Client: These are the two sequences I'm working from, each chain numbered sequentially. The target is an HD domain-containing protein from Sphingomonadales, possibly just one domain of it.
Target sequence: MTLTDPPGAALLDEAILLAIDAHRGQADKAGAPYILHPLRLMLAQPDMERRIAAVLHDVVEDGGVEIAALRERFGDAIADAVSALSRREDEDYDAFISRCAADPIARDVKRADLADNLDLSRLPEPTERDHRRADKYRRALSLLDTARG
Starting antibody Fv, heavy-chain then light-chain: VH: EVQLQESGPSLVKPSQTLSLTCSVTGDSVTSRLYSWIRKFPGNKLEYMGYIDANGSTYYHPSLKSRISITRDTSKNQYYLQLNSVTTEDTATYYCASNNLLVWGAGTTVTVSS VL: DIVLTQSPATLSVTPGDSVSLSCRASQSIRMALHWYQQKSHESPRLLIKYTAFRLSGIPSRFSGSGSGTDFTLSINSVETEDFGMYFCQQSASEPYTFGGGTKLEIK

The two are predicted to dock like this:
Amino acid sequence: MTLTDPPGAALLDEAILLAIDAHRGQADKAGAPYILHPLRLMLAQPDMERRIAAVLHDVVEDGGVEIAALRERFGDAIADAVSALSRREDEDYDAFISRCAADPIARDVKRADLADNLDLSRLPEPTERDHRRADKYRRALSLLDTARG
Amino acid sequence: EVQLQESGPSLVKPSQTLSLTCSVTGDSVTSRLYSWIRKFPGNKLEYMGYIDANGSTYYHPSLKSRISITRDTSKNQYYLQLNSVTTEDTATYYCASNNLLVWGAGTTVTVSS
Amino acid sequence: DIVLTQSPATLSVTPGDSVSLSCRASQSIRMALHWYQQKSHESPRLLIKYTAFRLSGIPSRFSGSGSGTDFTLSINSVETEDFGMYFCQQSASEPYTFGGGTKLEIK
């Protein structure tokens, strides 16, 4: 596999299928299939690299996939972005957001991720805890935009 | 980290109901798909069924008339009930989560008089 | 039901040998093929999901390849801890099914 070739439709198909496998049977807080979240993120991206990274953004954390396996199949740019989007054990949240900001693909995907998480309209009855979580995401979004430089 | 532990009887008589519990720590039983798998003598594995995050169930067609998978969200447990067992149900039973990423230790159930 | 046929049934090797284990599906399952290891007295462990995606913590000597109906698990330089049963499993169509297994044993 050459790491210099841009991803095509076949690689996007594979990324979507891997994400479906990783998230099968998982639900979001509103009870909807979790896969809809990475799909919304994917559709928000302007190019194929960002689409693949967006749809795969949680397969390491939730699906247990090794970053090296993603690198082998999807190349360095996508693997580096997904690695940046995967929070490390005991990592400070602000440090995690700064790490996302340092990778241009991860930054754009994380922005979409935070924006999607801020959409409380998908929750039928937002709780006080939901609003506190939204405040955290608003702060993270601000931090992400500031770190772009 | 997610951990799973099966519990229940090691011996069940034919025609009785086999009831097993899977205790889940490190994840909510309502956050993702949880499965039951069994391994027969002779190393044959069978995917028995699952309960997903929303409580919807799937059962292997050969078991559909006798199997039930349920959960108790307050205890963070899910359950296997297999009715009308025969000696052919003798197996090691595993619970597993996250599309078989995490497995319990397994519990061996013998069905005999 | 999709039948998965694993071959060989038993593979006897010396530590340090490189081996390939085969899994063949009765119809195309595209890439929805997963590999598990089960050592004596242990529960199964997922090694590789979706044909080629090794799980975190699995040694890099394990790799997977294939598509459609023909799939291979490769182990480069078998170590003594690798002996045991290997199962493939498909998730393309319910009921999900497992192969009959390959026993990897010391020569």
Where does the antibody sit?

Consultant: On target helix residues including D13, E14, L17, L18, D21, A69, L70, E72, R73 and F74, plus loop residues R24 to A27, G31 and G64 to E66. It is a greasy patch ringed by charge, mostly acidic. In the starting model, light-chain F53 fills the greasy part, light-chain K49 forms a salt bridge with target D21, and the heavy-chain loops cover R24 to A27 and G31. The structures are computed, and so is every effect on binding: each is a call drawn from a prediction model's scoring of the interface, not a measurement.

Client: Start with heavy-chain D52L+light-chain L55S, both in the second CDRs. What happens?

Consultant: The modelled interaction gets weaker, so the starting design stays the parent. Heavy-chain position 52 only grazes target G25 before and after. Light-chain L55 rests against target G64, whereas S55 makes only marginal contact there. Elsewhere, heavy-chain N54 loses its hydrogen bond to the backbone of G31, and light-chain Y96 gains one to R24. Serine's smaller side chain probably covers less of the target, but the two mutations aren't separated.

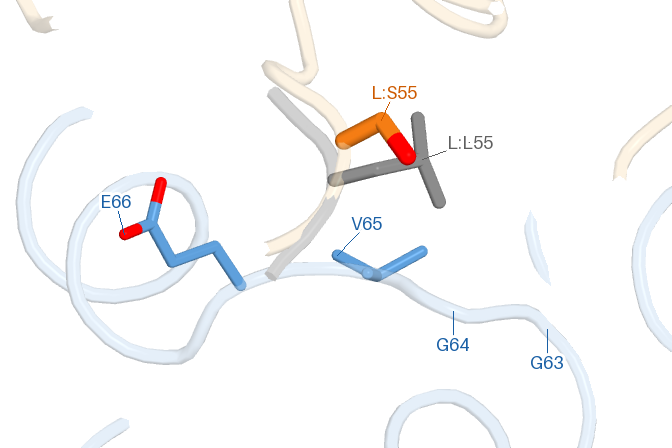
Close-up of light-chain L55S, old side chain gray and new one orange, with target residues G63, G64, V65 and E66 in blue. Each close-up shows one of several predicted models, with close polar atoms joined by dashes; some don't hold up in repeat predictions, and the text doesn't count them.

Client: Next, heavy-chain R32N in CDR-H1, with light-chain K49R and F53V.

Consultant: This mutant is expected to be a much weaker binder, and the parent is unchanged. Light-chain F53 touches target L18, V65, A69, L70, R73 and F74; V53 keeps only L18 and V65. Light-chain R49 still has the salt bridge with D21 and the hydrogen bond to the backbone of G63, and heavy-chain N32 even gains a hydrogen bond to Q26. The likeliest reason is valine's smaller size, though the triple mutant can't prove it.

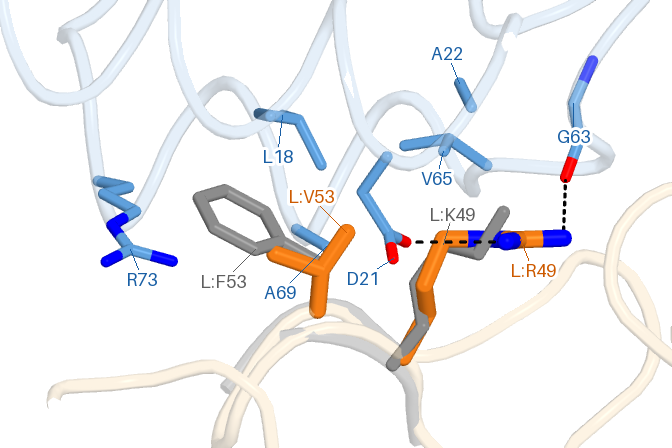
Close-up of light-chain F53V and K49R, with target residues L18, D21, A22, G63, V65, A69 and R73.

Client: And heavy-chain R32K+light-chain F53T?

Consultant: Again the predicted binding is far weaker, and the parent stays. The model can't place this mutant reliably against the target, so there are no new contacts to compare. What is at stake is heavy-chain R32's contact with target Q26 and the broad greasy contact of light-chain F53. Threonine is smaller and more polar than phenylalanine, which plausibly suits that patch poorly.

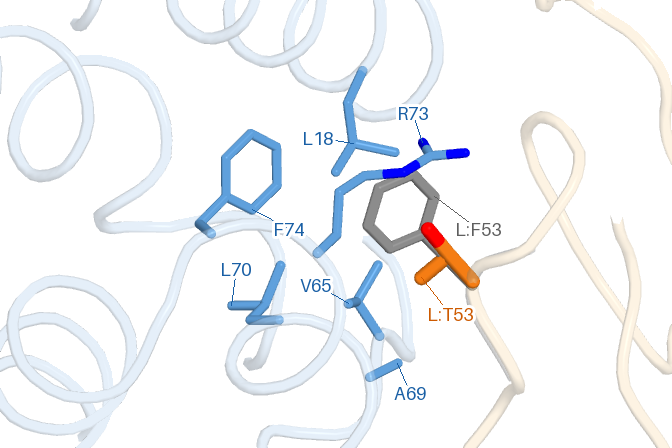
Close-up of light-chain F53T, with target residues L18, V65, A69, L70, R73 and F74.

Client: Now heavy-chain S31K in CDR-H1 with light-chain A52F in CDR-L2.

Consultant: The modelled interaction gets stronger, and this double mutant becomes the parent. Heavy-chain K31 keeps the backbone-to-backbone hydrogen bond with target A27 that S31 has, and its side chain shows no new contact. Light-chain A52 only brushes A69, while F52 lies against R73. Nearby, light-chain M31 now touches E14 and light-chain R54 adds a salt bridge with E72. The larger aromatic ring may account for the gain, but the pair is only tested together.

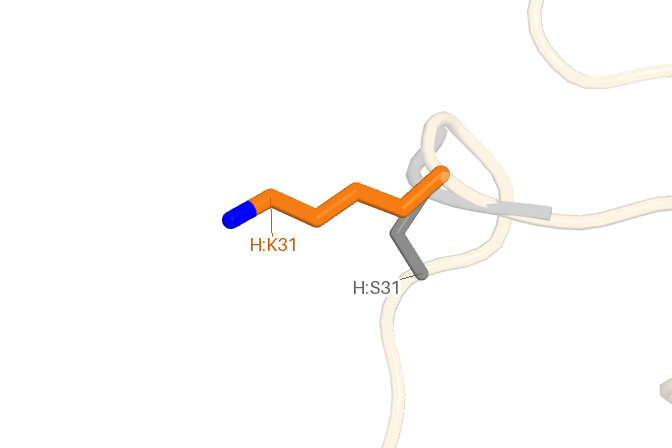
Close-up of heavy-chain S31K, with no target residue close enough to be drawn.

Client: From that parent, light-chain Y96W in CDR-L3, on its own.

Consultant: The predicted binding is about the same, so the mutation isn't carried forward. Y96 just grazes target R24, and W96 makes fuller contact with it. Meanwhile heavy-chain N99 exchanges its hydrogen bond to the backbone of R24 for one to D21, and light-chain F53 loses A69. The larger ring's extra contact is probably offset by these shifts.

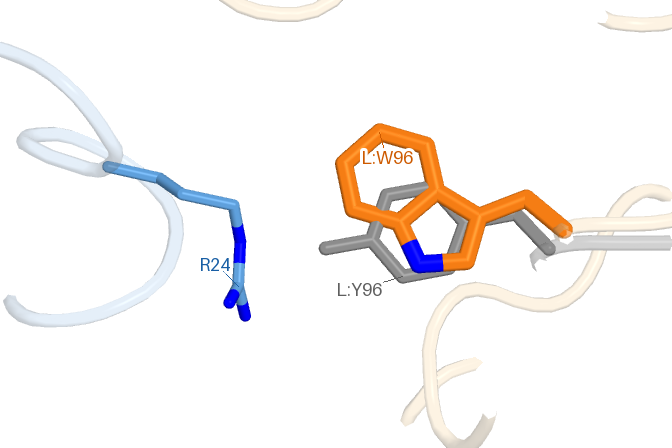
Close-up of light-chain Y96W, with target residue R24.

Client: Light-chain Y50N, also alone. That swaps a ring for a small polar side chain in CDR-L2.

Consultant: It is expected to be a stronger binder, and Y50N joins the parent. Y50 lies against target L17 and D21. N50 touches L18 and D21 and adds a hydrogen bond to D21. In the same model, light-chain R30 gains a salt bridge with D13, and light-chain M31 reaches L18. Since this is a single mutation, the gain belongs to it; a polar side chain beside an acidic residue is a reasonable explanation.

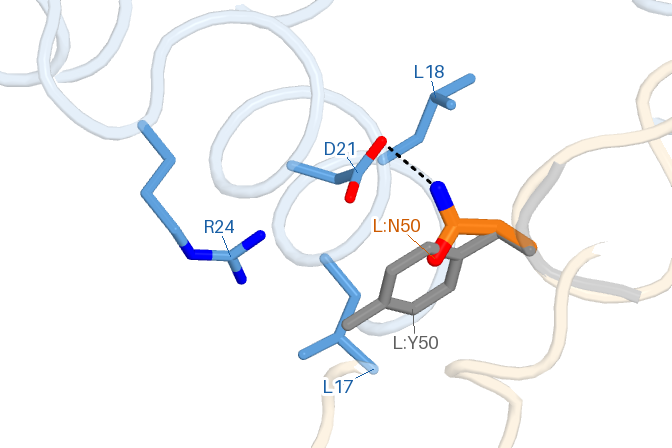
Close-up of light-chain Y50N, with target residues L17, L18, D21 and R24.

Client: What about heavy-chain A53K+L101F with light-chain K49N?

Consultant: Predicted binding drops sharply, and the parent holds. The model finds no dependable placement for the mutant. In the parent, heavy-chain A53 sits against target Q26 and A27 and shares a backbone-to-backbone hydrogen bond with G25, while heavy-chain L101 touches G63 and G64. Light-chain K49 has its salt bridge with D21. Asparagine is neutral and can't replace that salt bridge, which may contribute, but blame can't be divided among the three.

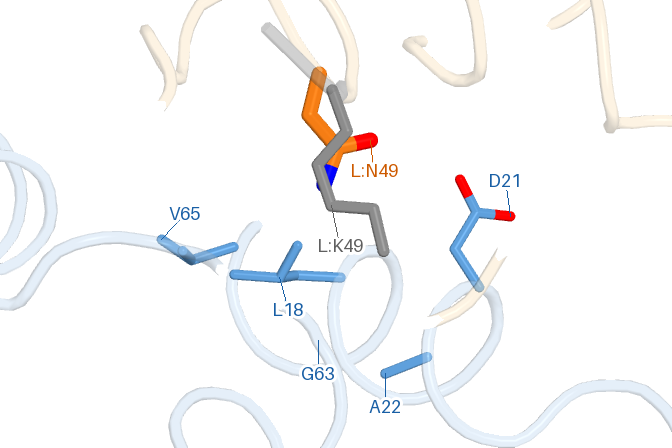
Close-up of light-chain K49N, with target residues L18, D21, A22, G63 and V65.

Client: Heavy-chain N54P+N99H with light-chain L55Y?

Consultant: This one is modelled as a weaker binder, so the parent remains. Heavy-chain N54 loses its hydrogen bond to the backbone of target G31, and P54 rests on A27 instead. Heavy-chain N99 loses its bonds to the backbone of D21 and R24, with H99 lying against R24. Light-chain Y55 still covers G64, but light-chain K49 gives up several contacts. One likely factor is that proline's side chain can't form the hydrogen bond asparagine made.

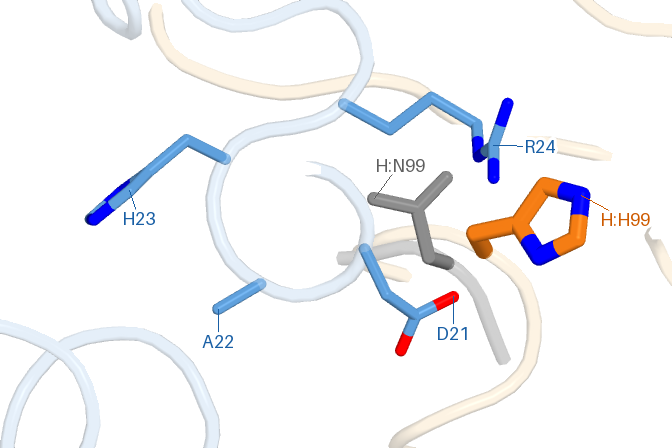
Close-up of heavy-chain N99H, with target residues D21, A22, H23 and R24.

Client: Then a gentler set: heavy-chain N54Q+L101I and light-chain F52L.

Consultant: The modelled interaction still weakens, and the parent is kept. Heavy-chain Q54 retains the hydrogen bond to the backbone of target G31, and light-chain L52 still touches R73. Heavy-chain I101 keeps G63 but loses G64. The larger losses are elsewhere: light-chain R30's salt bridge with D13, and light-chain M31's contacts with E14 and L17. The mutated positions don't clearly explain those losses.

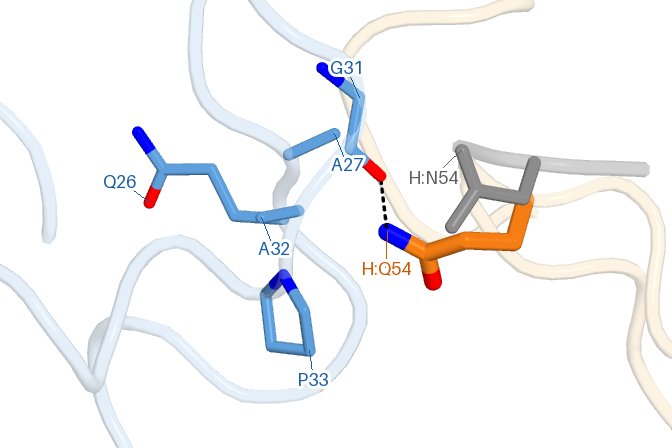
Close-up of heavy-chain N54Q, with target residues Q26, A27, G31, A32 and P33.

Client: Light-chain S56R alone, at the end of CDR-L2?

Consultant: No real change is predicted, so S56 stays in the parent. Both residues keep the backbone-to-backbone hydrogen bond with target G64. R56 exchanges the serine side chain's bond to the backbone of G64 for one to the backbone of V60, and also lies against G64. Arginine's greater length probably explains the new reach, but it comes out as an even trade.

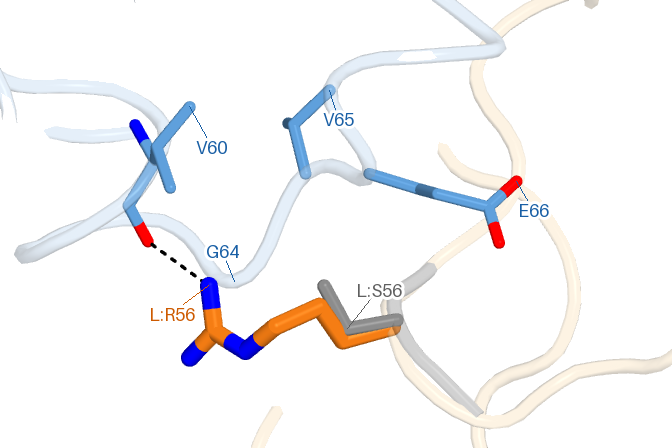
Close-up of light-chain S56R, with target residues V60, G64, V65 and E66.

Client: Light-chain M31I+F52P, in CDR-L1 and CDR-L2?

Consultant: This mutant is expected to be a weaker binder, and the parent doesn't move. Light-chain I31 keeps target E14 and L17 but loses L18. Light-chain F52 lies against R73, while P52 only skims A69. Proline lacks the aromatic ring, a plausible cause, though the two mutations come together.

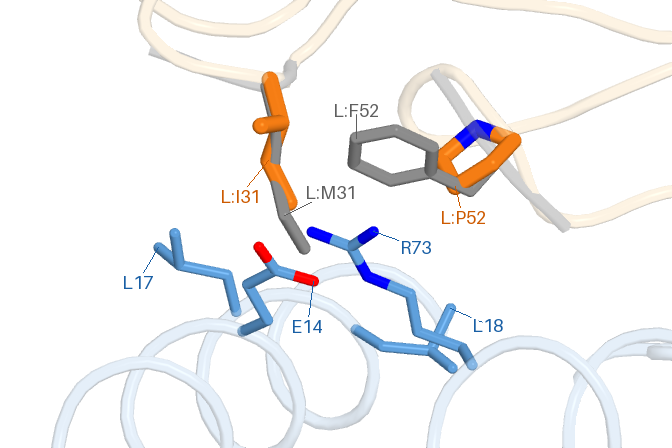
Close-up of light-chain M31I and F52P, with target residues E14, L17, L18 and R73.

Client: Light-chain M31I again, now with S56R and S91K, the last in CDR-L3?

Consultant: The predicted interaction gets stronger, and all three mutations enter the parent. I31 again touches target E14 and L17, and R56 again bonds to the backbone of V60. The new feature is K91: S91 merely grazes D21 and R24, whereas K91 forms a salt bridge with D21, despite sitting near the like-charged R24. That opposite-charge pairing may drive the gain, since S56R alone was neutral, but neither S91K nor M31I is isolated.

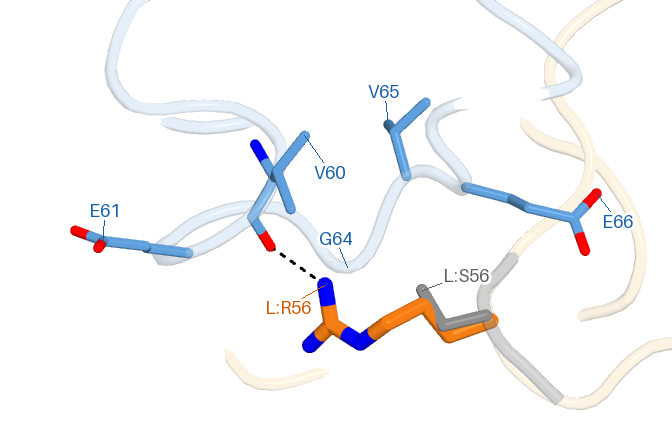
Close-up of light-chain S56R, with target residues V60, E61, G64, V65 and E66.

Client: Light-chain F53W by itself: a bigger ring on the greasy patch?

Consultant: It is predicted to bind less well, so F53 stays. W53 keeps every target contact of F53 and adds V65. However, light-chain N50 loses L18, and light-chain Y96 loses its hydrogen bond to R24. Perhaps the bulkier ring disturbs its neighbours; its own contacts don't explain the result.

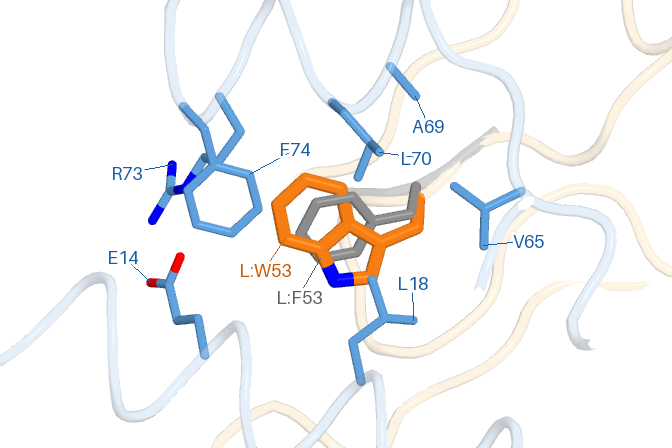
Close-up of light-chain F53W, with target residues E14, L18, V65, A69, L70, R73 and F74.

Client: And heavy-chain D52Y with light-chain F52I+F53V?

Consultant: The modelled interaction becomes far weaker, and the parent stands. Heavy-chain Y52 still touches target G25, and light-chain I52 still touches R73. Light-chain V53, though, keeps only V65, losing L18, A69, L70, R73 and F74. Heavy-chain N54 and light-chain N50 also lose contacts. Valine's smaller size is again the likely weak point, though not an isolated one.

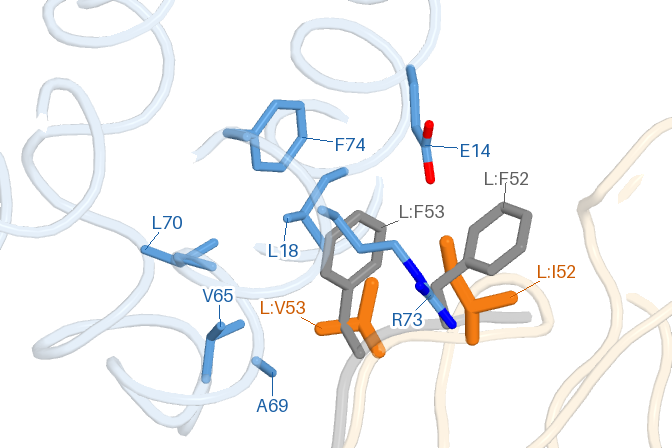
Close-up of light-chain F53V and F52I, with target residues E14, L18, V65, A69, L70, R73 and F74.

Client: So which design is best overall?

Consultant: The current parent: heavy-chain S31K with light-chain M31I+Y50N+A52F+S56R+S91K. It is predicted to bind far more strongly than the starting design, though whether it really binds is unknown.
Best design, heavy-chain then light-chain: VH: EVQLQESGPSLVKPSQTLSLTCSVTGDSVTKRLYSWIRKFPGNKLEYMGYIDANGSTYYHPSLKSRISITRDTSKNQYYLQLNSVTTEDTATYYCASNNLLVWGAGTTVTVSS VL: DIVLTQSPATLSVTPGDSVSLSCRASQSIRIALHWYQQKSHESPRLLIKNTFFRLRGIPSRFSGSGSGTDFTLSINSVETEDFGMYFCQQKASEPYTFGGGTKLEIK

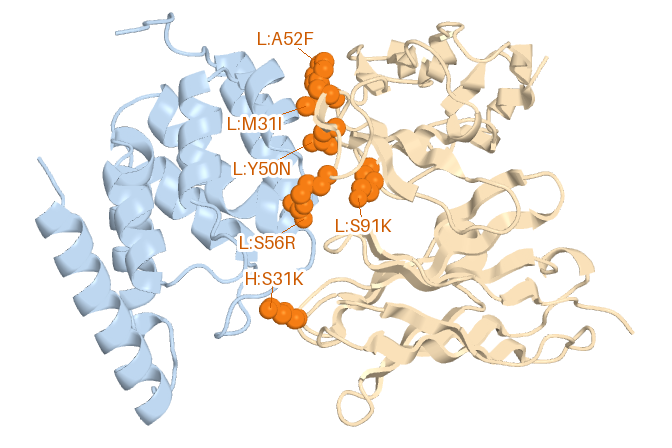
The whole final complex, target pale blue and antibody pale orange, with side chains that differ from the start shown as orange spheres.

Client: What does this target want from a binder?

Consultant: The predictions favor a phenylalanine at light-chain 53, against target L18, A69, L70, R73 and F74. Tryptophan alone is worse there, and every mutant with valine or threonine is much worse. They also favor asparagine at light-chain 50, beside D21, the clearest single gain.

Other lessons are more tentative. An aromatic ring at light-chain 52, near R73, looks useful: phenylalanine arrives with a gain, and leucine, proline and isoleucine all appear in weaker mutants. Positive charge suits the acidic residues: light-chain K49 and K91 pair with D21, R30 with D13, and R54 with E66 and E72. Yet K49R keeps its salt bridge in a much weaker mutant, so charge alone guarantees nothing.

On the heavy-chain, keep N54 and N99, whose side chains bond to the target's backbone, and small A53 against Q26 and A27. Their replacements appear only in weaker mutants, always alongside other mutations. Light-chain 96 and 56 look tolerant: Y96W and S56R are each neutral alone. Above all, avoid shrinking the side chain at light-chain 53, and be wary of changing several contact residues at once.